Interviewer: The starting design is a nanobody against 7,8-dihydroneopterin aldolase from Pasteurellaceae.

Target: MTDKVFIHELTAFASIGAYEWEHTIKQRLVFNIEMAWDFSRTVADDDVQYCLNYAEVSQKILDFVENTPFKLVETVAYRVAELLQHEFGVKSLRIELHKPKAVAQSSSVGVIVER

Starting design: QLQLVESGGGLVQPGGSLRLSCEASGFVSSIYRIGWYRQAPGKQRELVAFIYSWGARNYADSVKGRFTISRDNAKNTVYLQMNSLRPEDTAIYYCAAEVLYDDYVIVYWGKGTPVTVSS

Modelled complex:
């Protein structure tokens, strides 16, 4: 059993696609993220230095996603997973990435990446 | 209808400083973030710095510690203070404003202001 930190409905606006007109529009992407984390050190002393800082995680994801052009949402999800593992030491995670309104008959479509 | 006018570019010696300004005018309802890109001859346009509507700032690694972005809301103007300039900072600098419309952001570009760092 593993405790988790989550970030729900984190919104970023990203440049996605290969065509020039796509550079003038950034599309909404919505992330639901679960990250395994050991709470035992944090709760032993109620000490913030041992917690996974979800505010810092969120800002790092936003900085990466909003400042990098992508062609595919799969790439976005893969690269965010790598960022969390490398820079925050998250060993197990699930990222659900939504592209709202991309298909008229659907509220969103998207991808799931697990590590 | 949003218009962005850059100014402050020019020729400067290595180690020198310049301050770029970007004045936003016209209809401006919801700026999500505003800042600067640059493009050297034969290179792709690259991010330099942005400031978000809530005040957070972001810088390219190549300019961290040397460049500072700031905003004067009363003048609707964004500034880029460029210190310790190097020849590799030579480029056309473009102001970019990202305006939020419901589910998407539209990017507006200025015409650019040239910066040359040379002896």
């Amino acid at each position: 059993m593993t405790d988790k930190v989550f970030i729900h409905e984190l919104t970023a606006f990203a440049s996605i696609g290969a065509y020039e007109w796509e550079h003038t529009i950034k599309q909404r992407l919505v992330f639901n993220i679960e990250m395994a984390w050991d709470f035992s050190r944090t709760v032993a002393d109620d000490d913030v230095q041992y917690c996974l800082n979800y505010a810092e995680v969120s800002q790092k994801i936003l900085d990466f996603v909003e400042n990098t052009p992508f062609k595919l949402v799969e790439t976005v999800a893969y690269r965010v997973a790598e960022l969390l593992q490398h820079e925050f030491g998250v060993k197990s995670l699930r990222i659900e990435l939504h592209k709202p309104k991309a298909v008229a008959q659907s509220s969103s479509v998207g991808v799931i990446v697990e590590r | 209808q949003l218009q962005l006018v850059e100014s402050g570019g020019g020729l400067v010696q290595p180690g020198g400083s310049l301050r770029l300004s970007c004045e936003a005018s016209g209809f401006v309802s919801s700026i999500y973030r505003i800042g600067w890109y640059r493009q050297a001859p034969g290179k792709q346009r690259e991010l330099v710095a942005f400031i978000y509507s809530w005040g957070a700032r972001n810088y390219a690694d190549s300019v961290k510690g040397r460049f500072t972005i700031s905003r004067d809301n009363a003048k609707n103007t964004v500034y880029l203070q460029m210190n310790s300039l190097r020849p590799e900072d030579t480029a056309i600098y473009y102001c970019a404003a990202e305006v939020l419309y419901d589910d998407y952001v539209i990017v507006y570009w200025g015409k650019g202001t040239p910066v040359t760092v040379s002896s």

How does it sit?

Designer: All structures and binding changes here are computed, not measured in a lab. Numbering is sequential along each chain, without an antibody scheme. The binder's CDR3 loop pairs backbone to backbone with a target strand at Lys26 and Arg28, and covers target Phe13. CDR1 and CDR2 face a target helix carrying Asp63, Glu66 and Asn67. Each trial mutates the best binder so far, the parent, and is compared with it.

Interviewer: What happens with Tyr32→Asn + Ile106→Ser?

Designer: Tyr32 lies against target Phe13 and hydrogen-bonds to Glu66, while Ile106 has no steady contact. The pair is predicted to be very damaging. The binder cannot be placed reliably, perhaps because asparagine is too short to span those target residues.

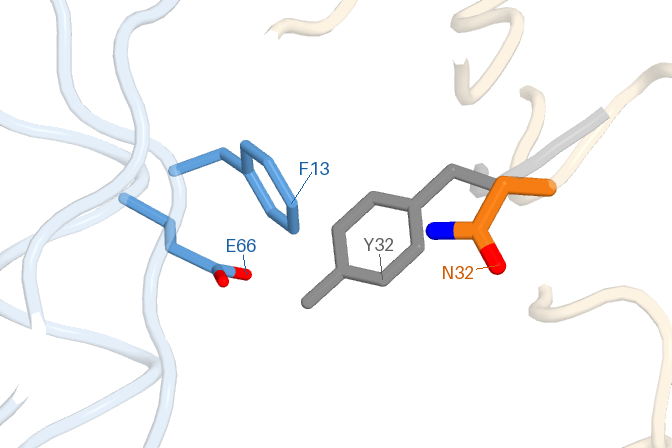
Tyr32→Asn is shown by target Phe13 and Glu66, with the old side chain gray, the new one orange and target residues blue. Each close-up shows one of several predicted models, with close polar atoms joined by dashes; a bond that most other predictions lack is treated as absent in the text.

Interviewer: And Arg33→Thr + Ile106→Val?

Designer: Arg33 hydrogen-bonds to target Asn67 and the backbone of Glu66, whereas Ile106 lacks a regular partner. Predicted binding is greatly reduced. No dependable arrangement emerges, and losing arginine's reach to the helix is a plausible cause.

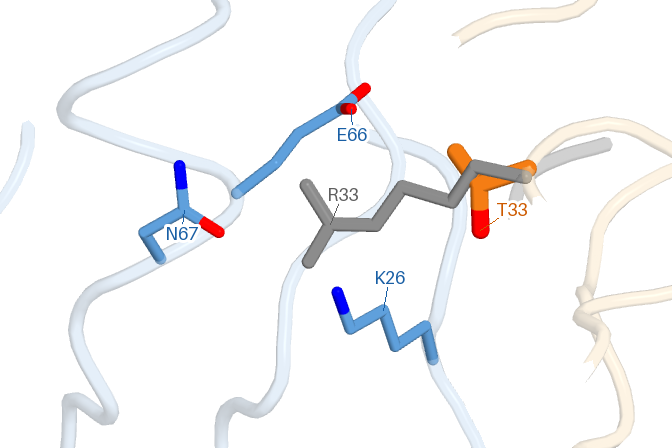
Arg33→Thr is shown with target Lys26, Glu66 and Asn67.

Interviewer: What about Tyr32→Arg + Ala56→Thr?

Designer: Tyr32 touches target Phe13 and Glu66, and Ala56 makes no lasting contact. This is computed to be favorable and becomes the parent. Arg32 stays against Phe13 and forms a salt bridge with Glu66, while Thr56 reaches target Gln59. Arginine's greasy stem and charged tip seem suited to a ring beside an acid, though either mutation could supply the gain.

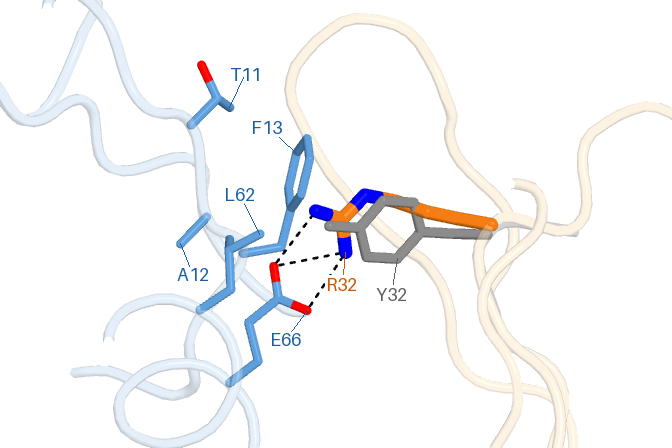
Tyr32→Arg is shown with target Phe13 and Glu66.

Interviewer: How does Asp103→Gln + Val105→Glu fare?

Designer: Asp103 forms salt bridges with target Arg28 and Lys101, and Val105 rests on target Phe13 and Lys26. The pair is expected to hurt. Gln103 hydrogen-bonds to Arg28 but loses both bridges, while Glu105 keeps its backbone bond to Lys26 without the packing there. Either loss could matter.

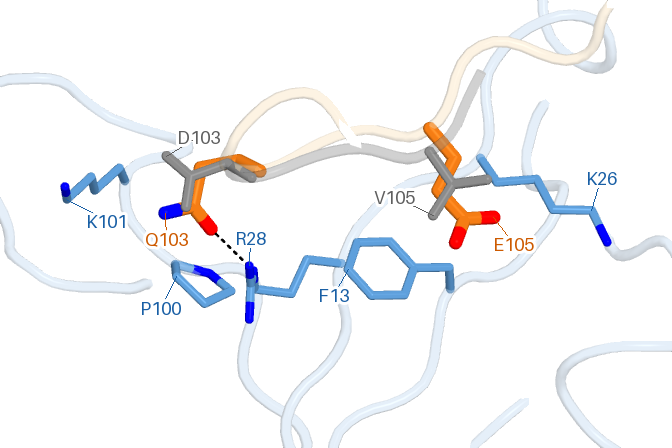
Asp103→Gln + Val105→Glu is shown with target Phe13, Lys26, Arg28 and Lys101.

Interviewer: And Arg32→Tyr + Tyr101→Gly?

Designer: Arg32 meets target Phe13 and Glu66, while binder Tyr101 has no consistent contact. Predicted binding is reduced. Tyr32 touches both target residues but trades the salt bridge for a hydrogen bond. Glycine may also loosen CDR3.

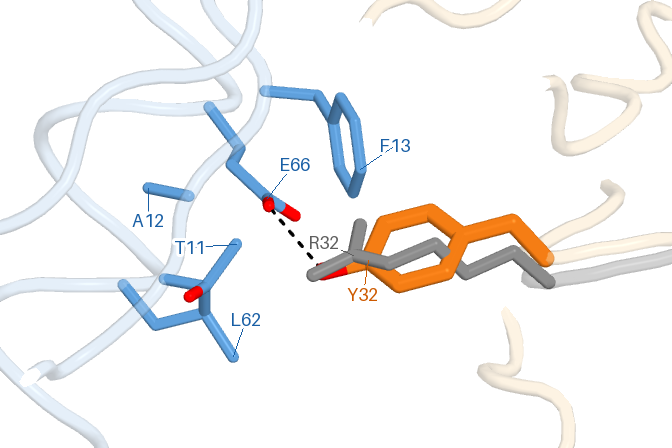
Arg32→Tyr is shown with target Phe13 and Glu66.

Interviewer: What does Asn58→Lys + Asp103→Glu do?

Designer: Asn58 hydrogen-bonds to target Asp63, and Asp103 pairs with target Arg28 and Lys101. The combination is disfavored by the calculation. Lys58 gains a salt bridge to Asp63 and Glu103 keeps both existing ones, but binder Thr56 leaves target Gln59. The longer side chains may shift the fit, so an extra charge pair guarantees nothing.

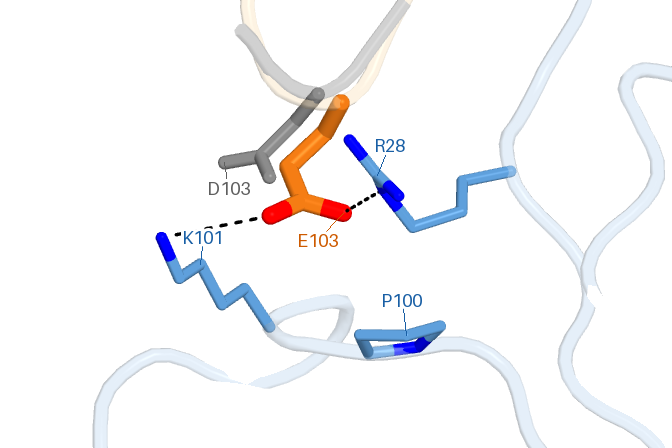
Asp103→Glu is shown with target Arg28, Pro100 and Lys101.

Interviewer: What about Glu98→Tyr + Val105→Ala?

Designer: Glu98 forms a salt bridge with target Lys26 but sits near the target's negative Glu66. Val105 contacts target Phe13 and Lys26. Predicted binding is improved, and both mutations carry forward. Tyr98 lies along Lys26, and Ala105 keeps valine's contacts. Binder Arg32 gains a hydrogen bond to the target's Thr11 backbone, while binder Tyr52 switches from Glu66 to target Asp63. Relief of charge repulsion may contribute, as may a closer fit around alanine.

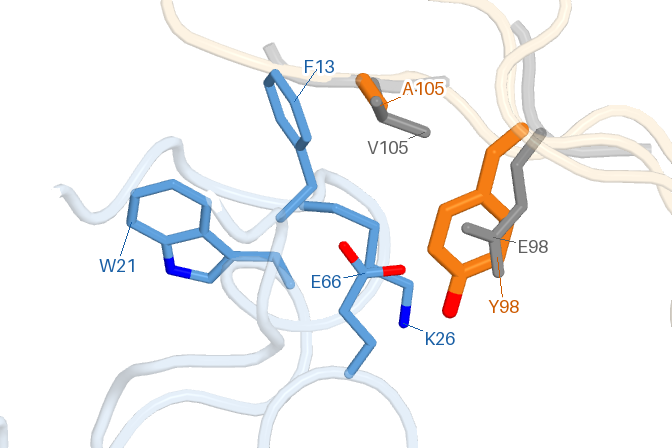
Glu98→Tyr + Val105→Ala is shown with target Phe13, Lys26 and Glu66.

Interviewer: And Arg32→Tyr + Asn58→Ser?

Designer: Arg32 engages target Thr11, Phe13 and Glu66, and Asn58 bonds to target Asp63. Predicted binding is about unchanged, so the parent stays. Tyr32 covers Phe13 and bonds to Glu66, binder Tyr52 returns to Glu66, and Ser58 only grazes Asp63. The rearranged hydrogen bonds may offset those lost.

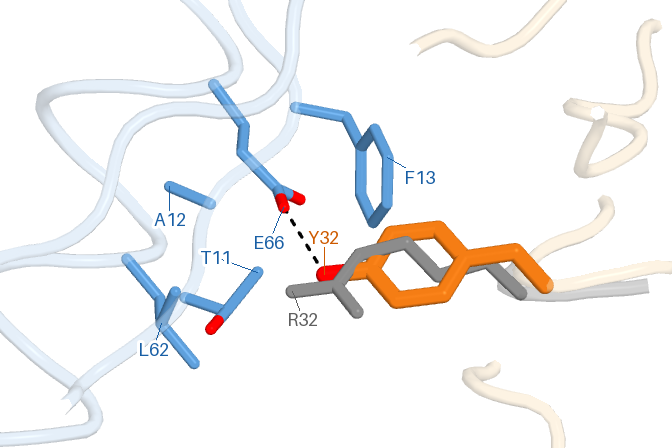
Arg32→Tyr is shown with target Thr11, Phe13 and Glu66.

Interviewer: How about Arg32→Gly + Asn58→Asp?

Designer: The same contacts are at stake, with target Thr11, Phe13, Glu66 and Asp63. This is computed to be highly unfavorable, leaving no reliable placement. Glycine removes the side chain, and aspartate would face the like-charged Asp63, so either could be responsible.

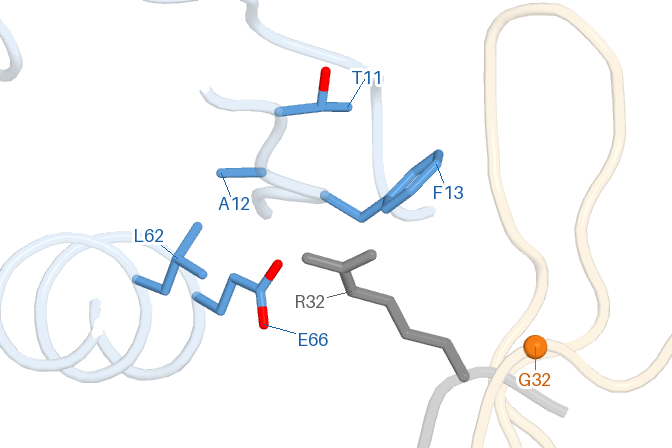
Arg32→Gly is shown with target Thr11, Phe13 and Glu66.

Interviewer: And Arg32→Gly + Asn58→Leu?

Designer: Again Arg32 spans target Thr11, Phe13 and Glu66, with Asn58 at target Asp63. Predicted binding is sharply reduced, and the binder's position is uncertain. Charge repulsion cannot explain a result with leucine. The shared glycine is a suspect, although leucine also forfeits a hydrogen bond.

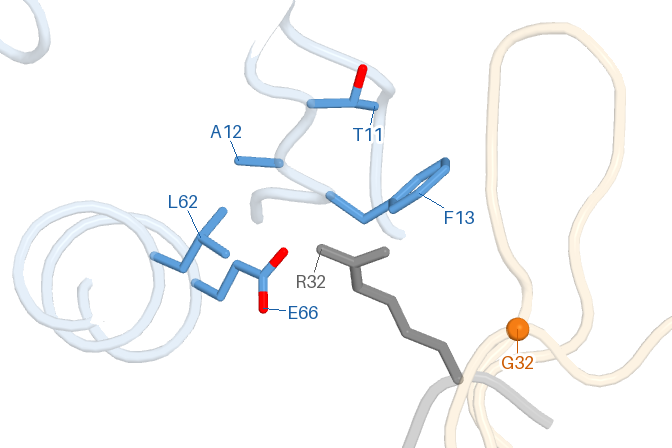
Arg32→Gly is shown near target Thr11, Phe13 and Glu66.

Interviewer: What happens with Leu100→Met + Asp103→Ser?

Designer: Leu100 sits against target Phe13, and Asp103 bridges target Arg28 and Lys101. The pair is predicted to be tolerated, without displacing the parent. Met100 still meets Phe13, and Ser103 keeps the backbone bond to Arg28. Binder Asp102 picks up a salt bridge to Lys101, which may compensate for the missing acid.

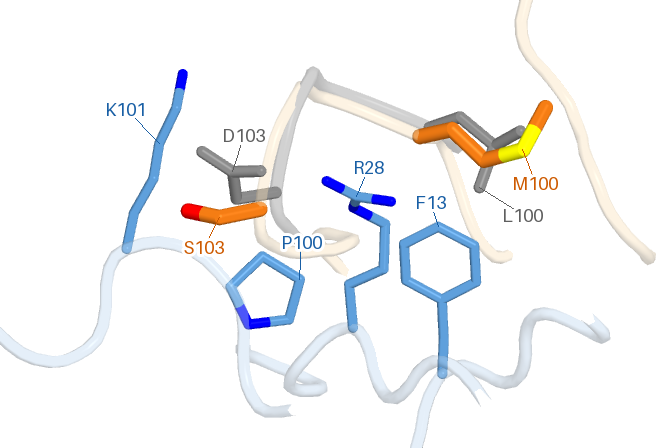
Leu100→Met + Asp103→Ser is shown with target Phe13, Arg28 and Lys101.

Interviewer: And Tyr52→Phe + Tyr98→Asn?

Designer: Tyr52 touches target Gln59 and hydrogen-bonds to Asp63, while Tyr98 leans on target Lys26. This is expected to hurt. Phe52, lacking the hydroxyl, contacts target Glu66 instead, and Asn98 hardly reaches Lys26. The cost may come from the lost bond, the lost packing or both.

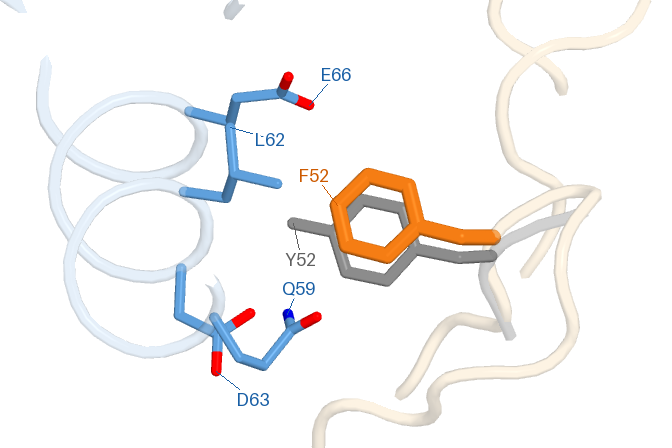
Tyr52→Phe is shown with target Gln59, Asp63 and Glu66.

Interviewer: What about Asn58→Leu + Leu100→Phe?

Designer: Asn58 bonds to target Asp63, and Leu100 meets target Phe13. The pair is strongly disfavored by the calculation. There is no trustworthy arrangement to inspect, but leucine cannot hydrogen-bond to the acid, and phenylalanine may crowd Phe13.

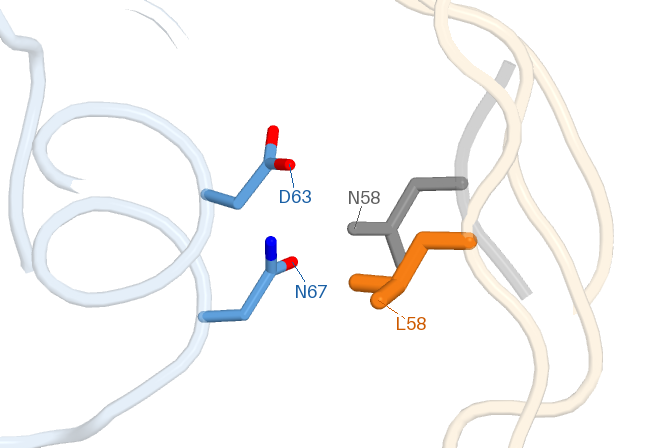
Asn58→Leu is shown with target Asp63 and Asn67.

Interviewer: How does Phe50→Asn + Tyr52→Gln fare?

Designer: Phe50 rests on target Asn67, and Tyr52 contacts target Gln59 and Asp63. This is predicted to be severely damaging. The binder finds no convincing position, possibly because two smaller polar groups cannot replace the rings' broad contact with the helix.

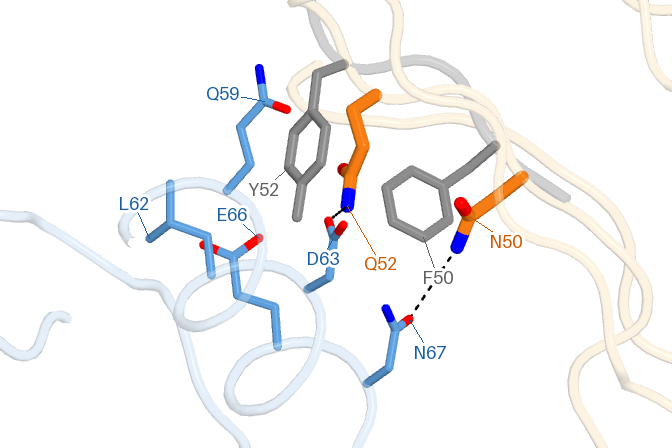
Phe50→Asn + Tyr52→Gln is shown with target Gln59, Asp63 and Asn67.

Interviewer: And Thr56→Ile + Leu100→Ile?

Designer: Thr56 touches target Gln59, and Leu100 touches target Phe13. The pair is expected to help and becomes the parent. Both isoleucines keep those partners, and binder Asp102 gains a salt bridge to target Lys101. A snugger nonpolar fit is plausible, but the contacts do not show which mutation matters.

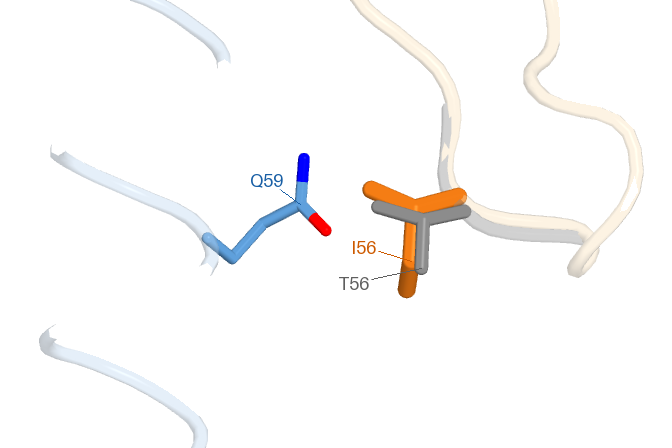
Thr56→Ile is shown with target Gln59.

Interviewer: What does Arg32→Tyr + Ala105→Val do?

Designer: Arg32 engages target Thr11, Phe13 and Glu66. Ala105 also touches Phe13 and pairs with the backbone of target Lys26. Predicted binding is greatly reduced, with no reliable placement. Both replacements fit in the starting design, so context seems to matter. They may now crowd Phe13 alongside binder Ile100, though no contacts confirm that.

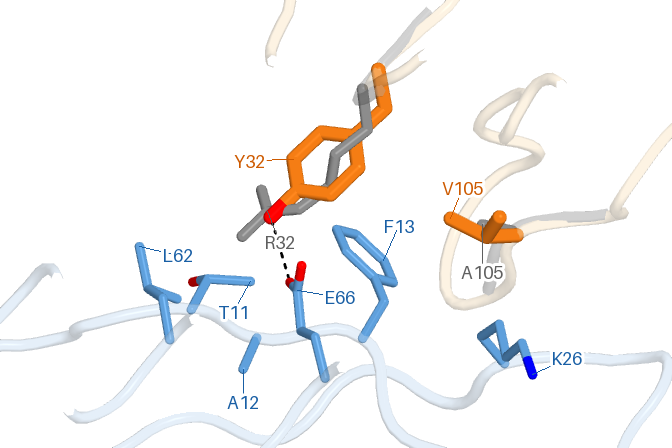
Arg32→Tyr + Ala105→Val is shown with target Phe13, Lys26 and Glu66.

Interviewer: How about Phe50→His + Tyr52→Arg?

Designer: Phe50 covers target Asn67, while Tyr52 meets target Gln59 and Asp63. This is computed to be unfavorable. Arg52 forms salt bridges with target Asp63 and Glu66 and contacts Leu62, but His50 only brushes the helix. The new charge pairs apparently fail to repay the lost aromatic packing.

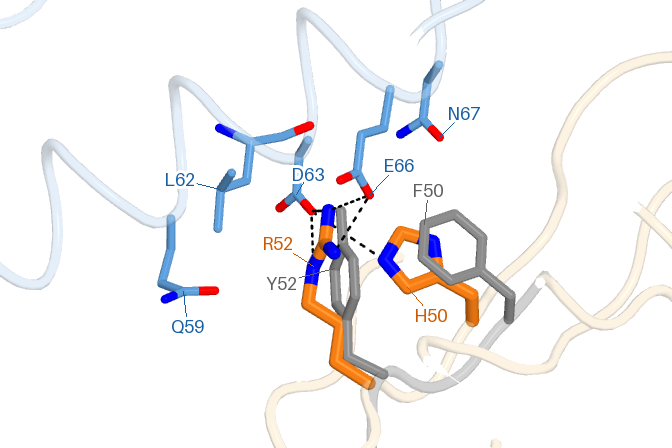
Phe50→His + Tyr52→Arg is shown with target Leu62, Asp63, Glu66 and Asn67.

Interviewer: And Tyr98→Glu + Ile100→Trp?

Designer: Tyr98 lies against target Lys26, and Ile100 against target Phe13. The pair is expected to hurt substantially. Glu98 regains its salt bridge to Lys26 but again sits near target Glu66, while Trp100 still touches Phe13. Renewed repulsion and excess bulk are both possible causes.

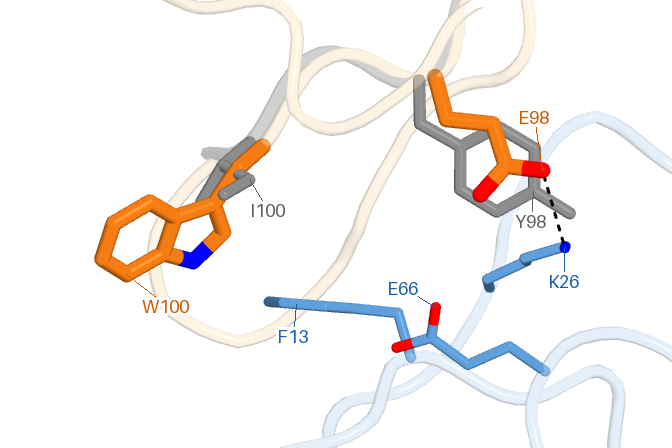
Tyr98→Glu + Ile100→Trp is shown with target Phe13, Lys26 and Glu66.

Interviewer: Which design comes out best overall?

Designer: It carries Tyr32→Arg + Ala56→Ile + Glu98→Tyr + Leu100→Ile + Val105→Ala. Its predicted binding is greatly improved over the start, and its interface is modelled with confidence.

Final design: QLQLVESGGGLVQPGGSLRLSCEASGFVSSIRRIGWYRQAPGKQRELVAFIYSWGIRNYADSVKGRFTISRDNAKNTVYLQMNSLRPEDTAIYYCAAYVIYDDYAIVYWGKGTPVTVSS

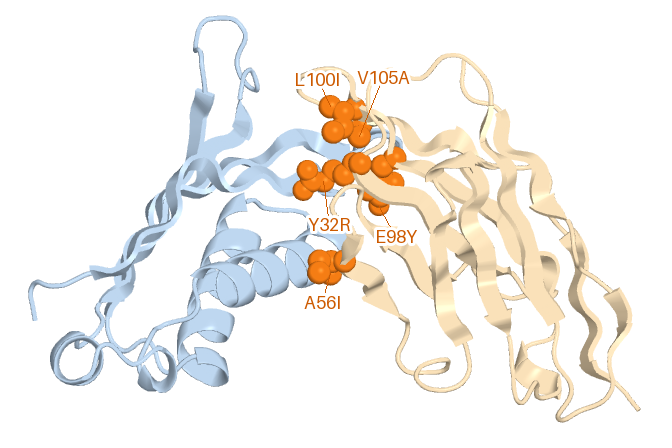
The final complex is shown with the target pale blue, the binder pale orange and side chains that differ from the start as orange spheres.

Interviewer: What does this target want from a binder?

Designer: The mutations all come in pairs, so individual preferences are inferences. Around target Phe13, the predictions favor a medium nonpolar side chain such as isoleucine at binder position 100, a small alanine at 105, and arginine at 32, which also reaches target Glu66 and Thr11. Tyrosine at 32 suits only some backgrounds.

Along the target helix, they favor binder Arg33, aromatic Phe50 and Tyr52, isoleucine at 56, and a small, neutral polar residue at 58. In CDR3, they favor an uncharged Tyr98 against target Lys26, intact backbone pairing with the strand, and an acid at binder 102 or 103 for target Lys101.

They disfavor designs that shorten binder residue 32 or 33, replace the rings at 50 and 52 with polar groups, put a large aromatic at 100, or return an acid to 98. An added salt bridge is not expected to help when it comes at the expense of packing or puts like charges together.